Side-chain preferences of a minibinder against nitrogen regulatory IIA protein

The surface that the binder covers on nitrogen regulatory IIA protein, from Gammaproteobacteria, centres on a helix and a neighbouring loop. Exposed leucine, methionine, alanine and isoleucine side chains form a nonpolar strip, bordered by histidines, serines and charged residues. All structures and outcomes described here come from computation, and none has been checked by experiment.

Target sequence: MPLNDLLAAVQTQLCTATDRDSVLQAAAGLLACRQANAEQIYLNLCQREALGSTAIGHGIAIPHGRAPTLDRPRGALLRLATPVDFGGEEPVDLVFAMAVPAHYTHQHLMLLSELAELFSAPDIRQALREAGDARALREALDMTPPASAA

Starting sequence of the 85-residue minibinder: SSERNRRIADKIIELVEKMIATKSSIKRLILLKSVFLNLEKLPLSVMEKVEEKIVEYESASTSKAAKKALRELIQILKDFRAENQ

Predicted structure:
């Protein structure tokens, strides 16, 4: 349920940035809204990334950070034209960035776990990688079947 | 009941051991959710005791990836308990 709310409003982009810092700046731009500006979101993404890479394998990273002025999470999906080093074992070309409210604790863990589960599906990764524009990226995310309660 | 709490704690330990054993970051993240969902079924005092066991696993682990995952779980649990006190 929290994942469905997050995905319904996700912004998508084909991104030409070639280094992690530039990718995080692009992601912050997509996550920005009236409640939280891009500069603050970018700094929070960098702060979390400095504690350890958010790369999770399969060419995927899930950068995330707190945005204390938000009342709900925001997501951004970037498909990178060129794989970028995110400090993991392999470069990434799929980046799902997330800004979460300050009061999120276990909900943040739930979202990360559900995103990892989503991206564990090879069909989803393939569709995202084959997408030709931001609309096709959005449509690939909509292919996800509903998650079952554990 | 005391037996129900023990079964949940045993399940948590099993899940943590799987987190330590796997080399897959995706599987480790999925296991983190399962660990947390089982932990929140416990009374706070039992949850704190299980958290202490998780800290012991973190200290004993030789895997950098496993230690990182265990540290993240420990921090999220501390934040959760602080929000619910």
């Amino acid at each position: 349920m929290p994942l469905n709310d997050l995905l319904a409003a996700v912004q998508t982009q084909l991104c030409t940035a070639t280094d992690r810092d530039s990718v995080l700046q692009a992601a912050a731009g997509l996550l920005a809204c009236r409640q939280a500006n891009a500069e603050q979101i970018y700094l929070n993404l960098c702060q979390r990334e400095a504690l350890g890479s958010t790369a999770i394998g399969h060419g995927i990273a899930i950068p995330h950070g707190r945005a204390p002025t938000l009342d709900r999470p925001r997501g951004a999906l970037l498909r990178l034209a060129t794989p970028v080093d995110f400090g993991g074992e392999e470069p990434v070309d799929l980046v799902f960035a997330m800004a979460v409210p300050a009061h999120y604790t276990h909900q943040h863990l739930m979202l990360l776990s559900e995103l990892a589960e989503l991206f564990s599906a090879p069909d989803i990764r393939q569709a995202l990688r084959e997408a030709g524009d931001a609309r096709a990226l959005r449509e690939a995310l909509d292919m996800t079947p509903p998650a079952s309660a554990a | 009941s005391s037996e129900r709490n023990r079964r949940i704690a045993d399940k948590i330990i099993e899940l943590v051991e799987k987190m330590i054993a796997t080399k897959s970051s995706i599987k480790r993240l999925i296991l983190l959710k399962s660990v947390f969902l089982n932990l929140e079924k416990l009374p706070l005092s039992v949850m704190e005791k299980v958290e202490e066991k998780i800290v012991e696993y973190e200290s004993a682990s030789t895997s950098k990836a496993a230690k990182k995952a265990l540290r993240e779980l420990i921090q999220i649990l501390k934040d959760f308990r602080a929000e619910n006190q």

The binder's second helix lies along this strip, from Ile26 beside the target loop to Phe36 at the opposite end, and its fourth helix adds flanking contacts. Each mutant is made from, and compared with, the incumbent, the best design so far.

F36I leaves the ranking essentially unchanged. The binder's isoleucine touches target His106, Leu109 and Met110 just as the phenylalanine does, suggesting that this patch does not require an aromatic ring. A tie does not displace the incumbent, so Phe36 stays.

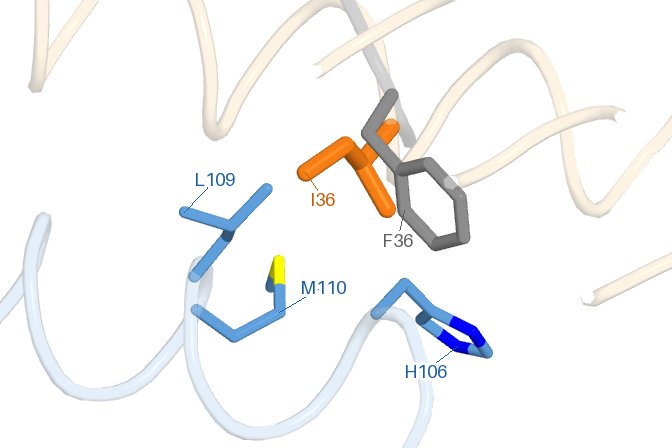
F36I beside target His106, Leu109 and Met110, with the old side chain in gray, the new one in orange and target residues in blue. Only one of the repeated predictions is pictured each time, with dashes for its possible hydrogen bonds; some don't hold up in repeat predictions, and the text doesn't count them.

I26T is predicted to destabilize the complex. Binder Ile26 rests between Ile56 and His58 of the target loop and Ala116 and Ser120 of the target helix. The mutant cannot be placed reliably, but threonine, being shorter, plausibly fails to span that space.

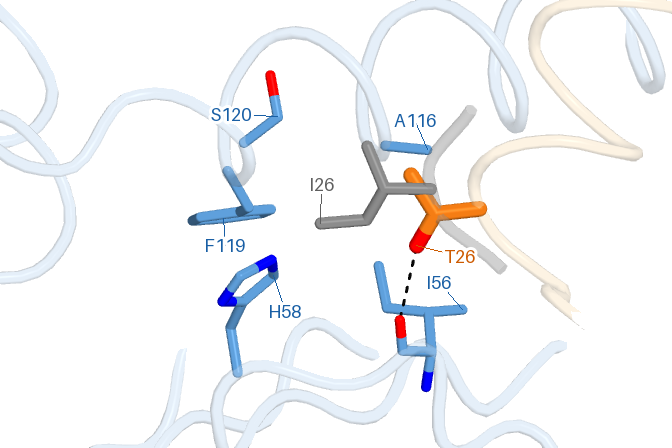
I26T among target Ile56, His58, Ala116, Phe119 and Ser120.

E83P, near the end of the fourth helix, ranks about level with the incumbent. The glutamate leans on target Thr105, whereas proline has no lasting partner. That contact seems dispensable, and a proline so near the terminus probably disturbs little of the helix.

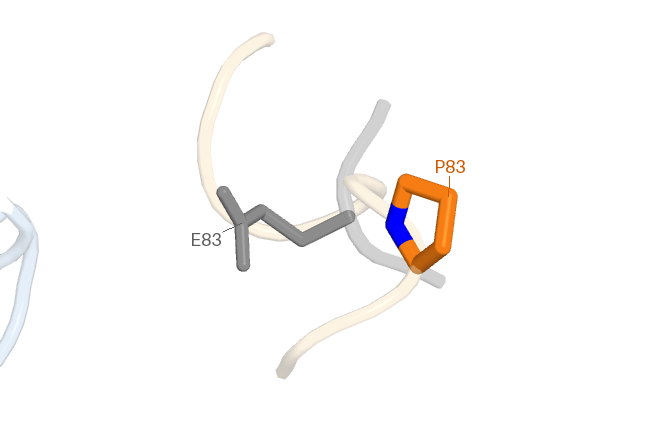
E83P, with the old binder superimposed on the new pose and no target residue near enough to draw.

I30V, in the second helix, gives a poorer predicted binder. Ile30 lies against target Glu117, and valine preserves its branching while removing one carbon. The lost reach may matter, although no dependable pose is available to show it.

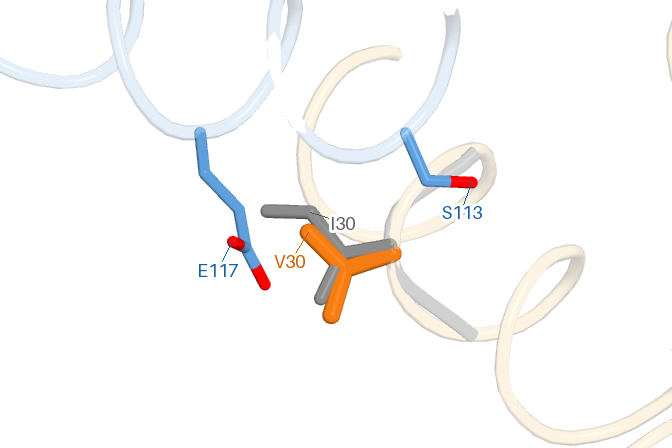
I30V beside target Ser113 and Glu117.

The triple mutant I26R/K33Y/F80R is disfavored by the calculation. It replaces the binder's Ile26 beside the loop, its Lys33, which touches target Met110 and Ser113 and forms a salt bridge with Glu114, and its Phe80, which meets target His106. Charge thus enters two packing positions and leaves an ion pair. The resulting pose is uncertain, and no single mutation can be blamed.

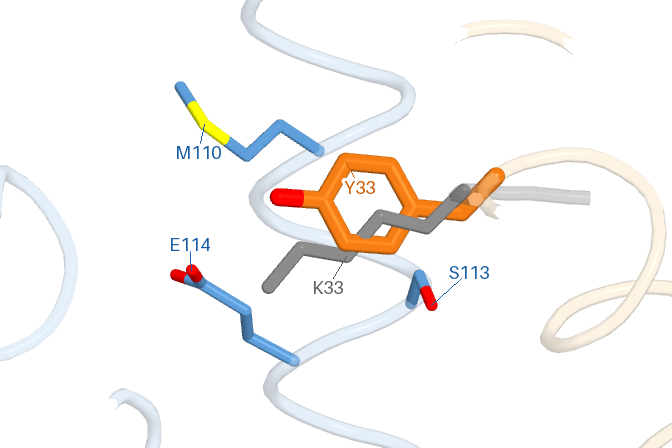
K33Y, from the triple mutant, beside target Met110, Ser113 and Glu114.

I26E makes no appreciable difference to the ranking. In a shifted pose, the glutamate hydrogen-bonds to target His58, still touches Ser120, and makes a backbone-to-backbone hydrogen bond with Ile56. Elsewhere, binder Glu51 gains a hydrogen bond to target His106, while binder Lys33 loses its salt bridge with target Glu114. The gains appear to offset the losses, so a polar residue can be tolerated here when it finds partners.

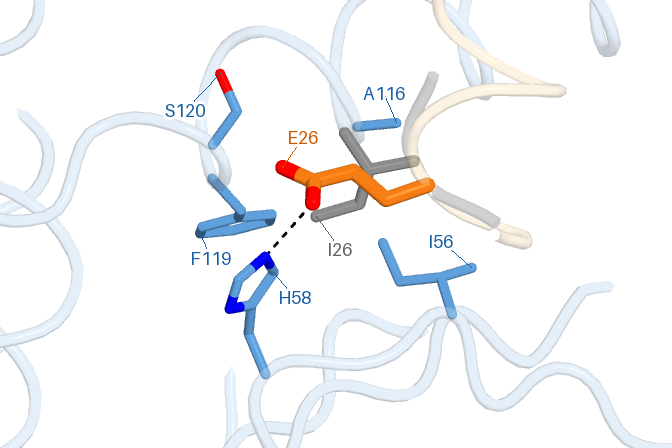
I26E with target Ile56, His58, Ala116, Phe119 and Ser120 around it.

With L29P, the modelled interface deteriorates. Binder Leu29 contacts target Ile56 and Ala116, and its backbone hydrogen-bonds to Ser113. Proline removes both the leucine side chain and an amide hydrogen needed within a helix. Distortion of the second helix is a likely cause, though the mutant's placement is unresolved.

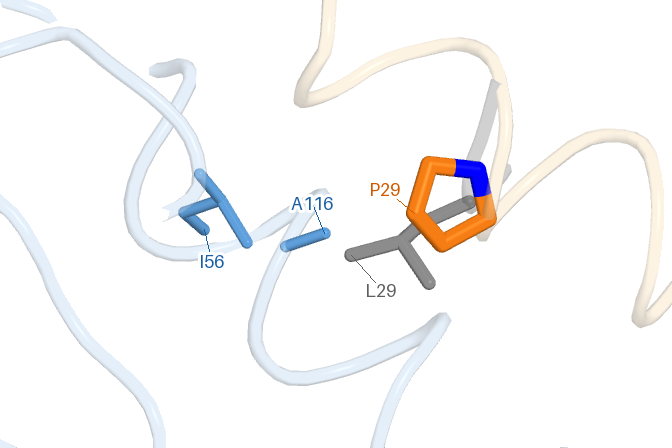
L29P superimposed on the earlier design's pose, beside target Ile56 and Ala116.

F36S ranks worse. The binder gives up the ring that covers target His106, Leu109 and Met110, and no trustworthy arrangement of the complex emerges. Since isoleucine is tolerated here, serine is probably too small and polar to shield this patch from water.

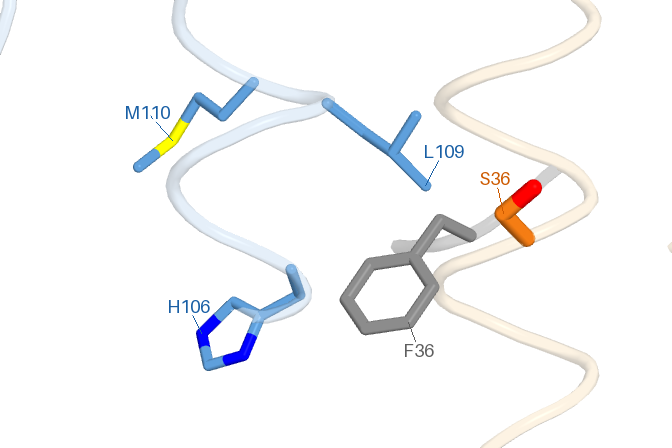
F36S facing target His106, Leu109 and Met110.

D79S, in the fourth helix, is neutral in the calculation. The aspartate touches target Thr105, while serine makes no persistent contact. As with E83P, this edge of the binder seems to contribute little, and the starting design remains the incumbent.

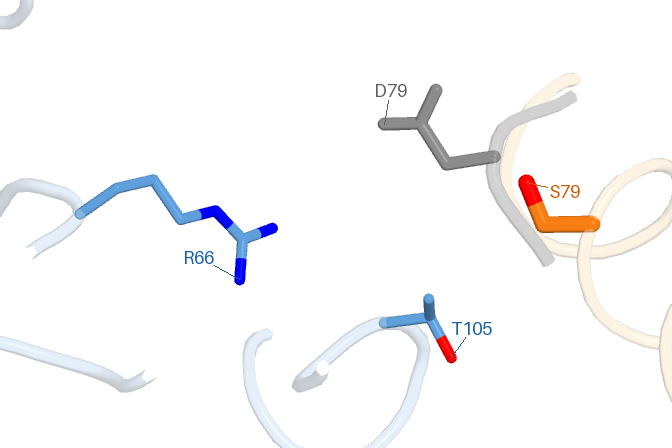
D79S near target Arg66 and Thr105.

I26M is predicted to stabilize the complex and becomes the incumbent. Methionine keeps the contacts with target Ile56, His58, Ala116 and Ser120, extends to Phe119, and forms a main-chain hydrogen bond with the Ile56 backbone. Binder Ile30 also gains target Ala116, while binder Lys33 leaves target Met110. A long, flexible, unbranched side chain apparently allows the backbone pairing seen with glutamate while preserving nonpolar packing.

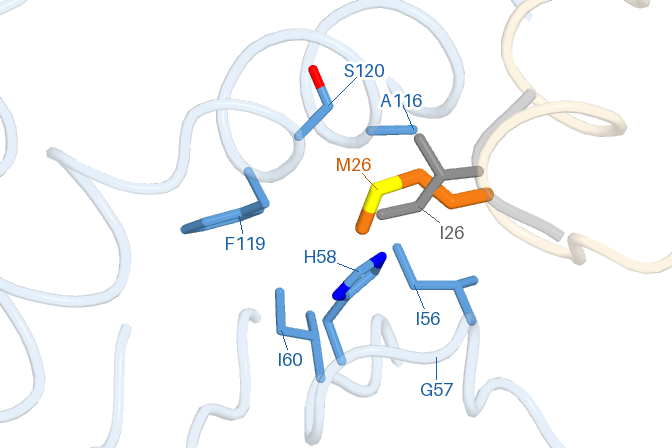
I26M among target Ile56, Gly57, His58, Ile60, Ala116, Phe119 and Ser120.

On the Met26 background, K33R ranks about the same and is not retained. The incumbent's lysine forms salt bridges with target Glu114 and Glu117; arginine lies against Ser113 and Glu114 without either bridge. Binder Leu29 loses its hydrogen bond, but binder Lys68 no longer sits near the like charge of target Arg48, which may compensate.

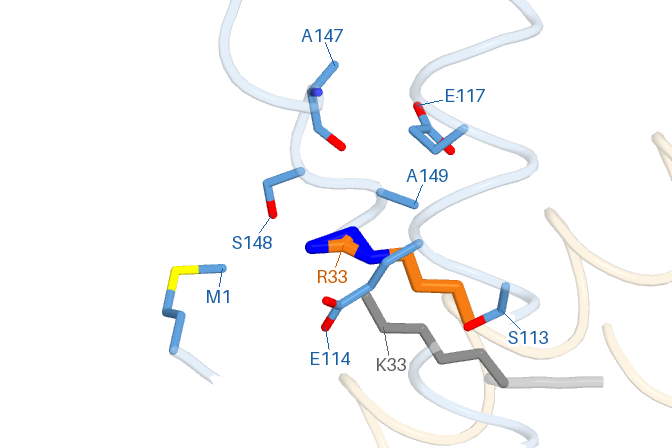
K33R with nearby target residues, including Ser113, Glu114 and Glu117.

F36L improves the modelled interface greatly and joins Met26 in the incumbent. Where the phenylalanine in this background touches target His106 and Met110, leucine sits on Leu109 and Met110, and the pose shifts. The binder's third helix gains contacts, with Glu51 hydrogen-bonding to target His106 and Ile54 meeting target Leu109. Binder Lys68 no longer crowds target Arg48, although the binder's Leu29 hydrogen bond and its salt bridge to target Glu114 are lost. Leucine is smaller than phenylalanine and branches farther from the backbone than isoleucine, so its shape may let the whole binder settle differently.

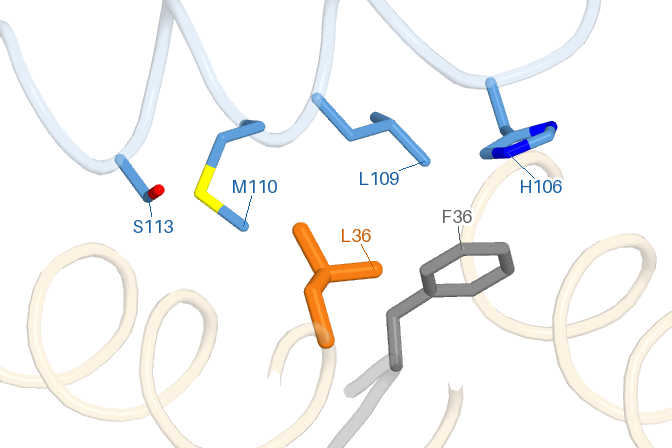
F36L beside target His106, Leu109, Met110 and Ser113.

S59E, in the third helix, is strongly disfavored by the calculation. The serine only grazes target Arg48 and Leu51, and glutamate finds no stable partner. Binder Glu51 and Ile54 lose their hold on target His106 and Leu109, while binder Ile76 returns to the latter. The cost seems to lie in this disengagement of the third helix, which the local contacts do not explain.

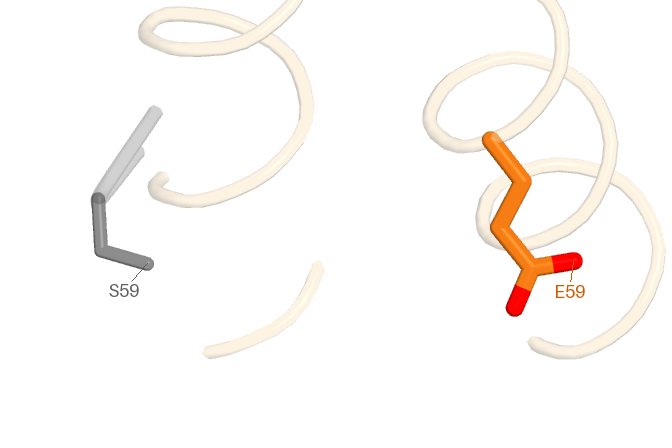
S59E, with the old binder overlaid on the new pose and no target residue within drawing range.

I54L is a poorer predicted binder than the incumbent. Leucine fails to maintain the isoleucine's contact with target Leu109, and binder Glu51 and Glu58 lose hydrogen bonds to target His106 and Arg48, respectively. Ile76, Phe80 and Glu83 of the binder gain contacts instead, suggesting an unprofitable tilt toward the fourth helix.

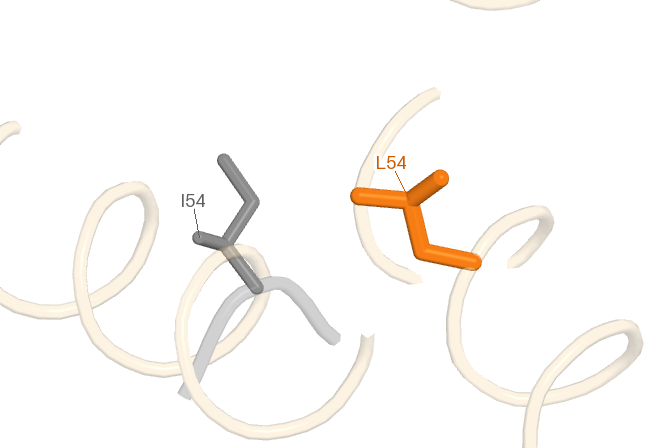
I54L, with the old binder placed on the new pose and no target residue close enough to show.

K33R, now made with Leu36 present, ranks far worse. The lysine forms a salt bridge with target Glu117, while arginine bridges both Glu114 and Glu117 and touches Ser113. However, the pose shifts: binder Glu51 and Ile54 disengage, fourth-helix contacts return, and binder Lys68 again approaches target Arg48. The added ion pair apparently cannot pay for this rearrangement, and a previously neutral mutation becomes costly.

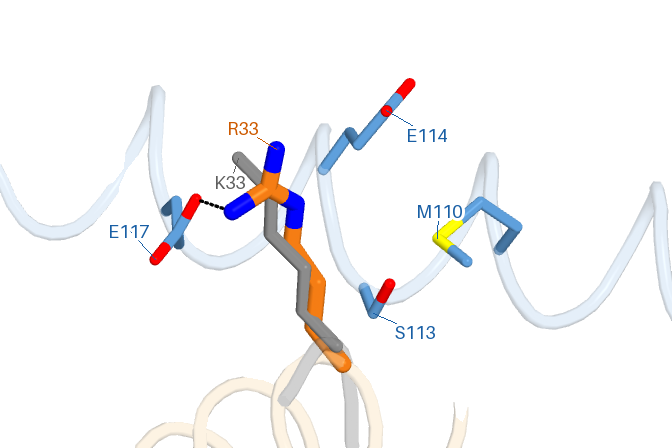
K33R next to target Met110, Ser113, Glu114 and Glu117.

L37K/I54L/S59E is favored by the calculation, and all three mutations are kept. Lys37, in the binder's second helix, preserves the leucine's contact with target Met110, presumably through its aliphatic stem. Binder Leu54 now holds target Leu109, and binder Glu59 rests on target Leu51, which serine only skims. Binder Leu32 gains target Leu109 and Ser113, and binder Leu36 gains target His106, while binder Glu58 leaves target Leu109. Since I54L and S59E each rank worse alone, the mutations appear to depend on one another. L37K is never tested singly, so it cannot be assigned the credit.

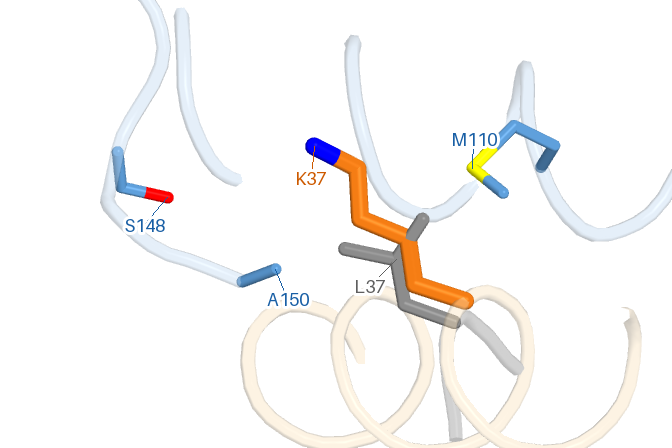
L37K, from the triple mutant, near target Met110, Ser148 and Ala150.

The best design of the series is therefore I26M/F36L/L37K/I54L/S59E, which ranks far better than the start and has a confidently predicted interface.

Its sequence: SSERNRRIADKIIELVEKMIATKSSMKRLILLKSVLKNLEKLPLSVMEKVEEKLVEYEEASTSKAAKKALRELIQILKDFRAENQ

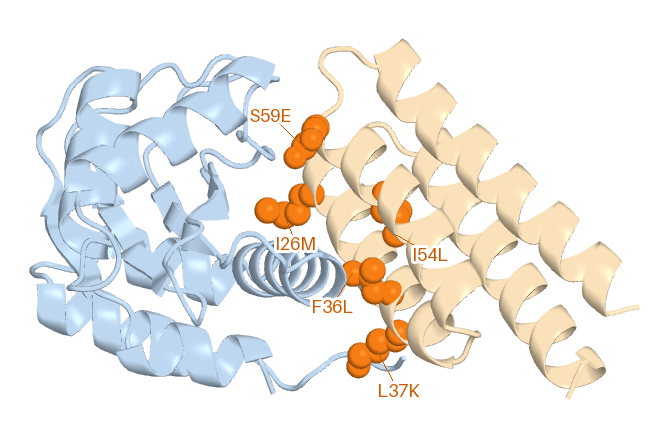
The whole final complex, with the target in pale blue, the binder in pale orange and the side chains that differ from the start as orange spheres.

For this target, the predictions favor a binder whose second helix lays nonpolar side chains along the exposed strip. Position 26 does best with methionine, which reaches target Phe119 and pairs with the loop backbone. Binder Leu29 and Ile30 cover target Ala116, and leucine at position 36 suits the target's Leu109 and Met110, with binder Leu32 alongside. Lysine is preferred at position 33, opposite target Glu117.

The better-ranked poses also engage the third helix, with binder Glu51 bonded to target His106, an aliphatic residue at position 54 on target Leu109, and binder Glu58 bonded to target Arg48 and His64. The binder's Lys37, Leu54 and Glu59 are supported only as a set, while positions 79 and 83 appear to matter little. The predictions argue against short polar residues at 26 or 36, a smaller side chain at 30, proline at 29, and changes that trade third-helix contacts for fourth-helix ones, even when they add a salt bridge.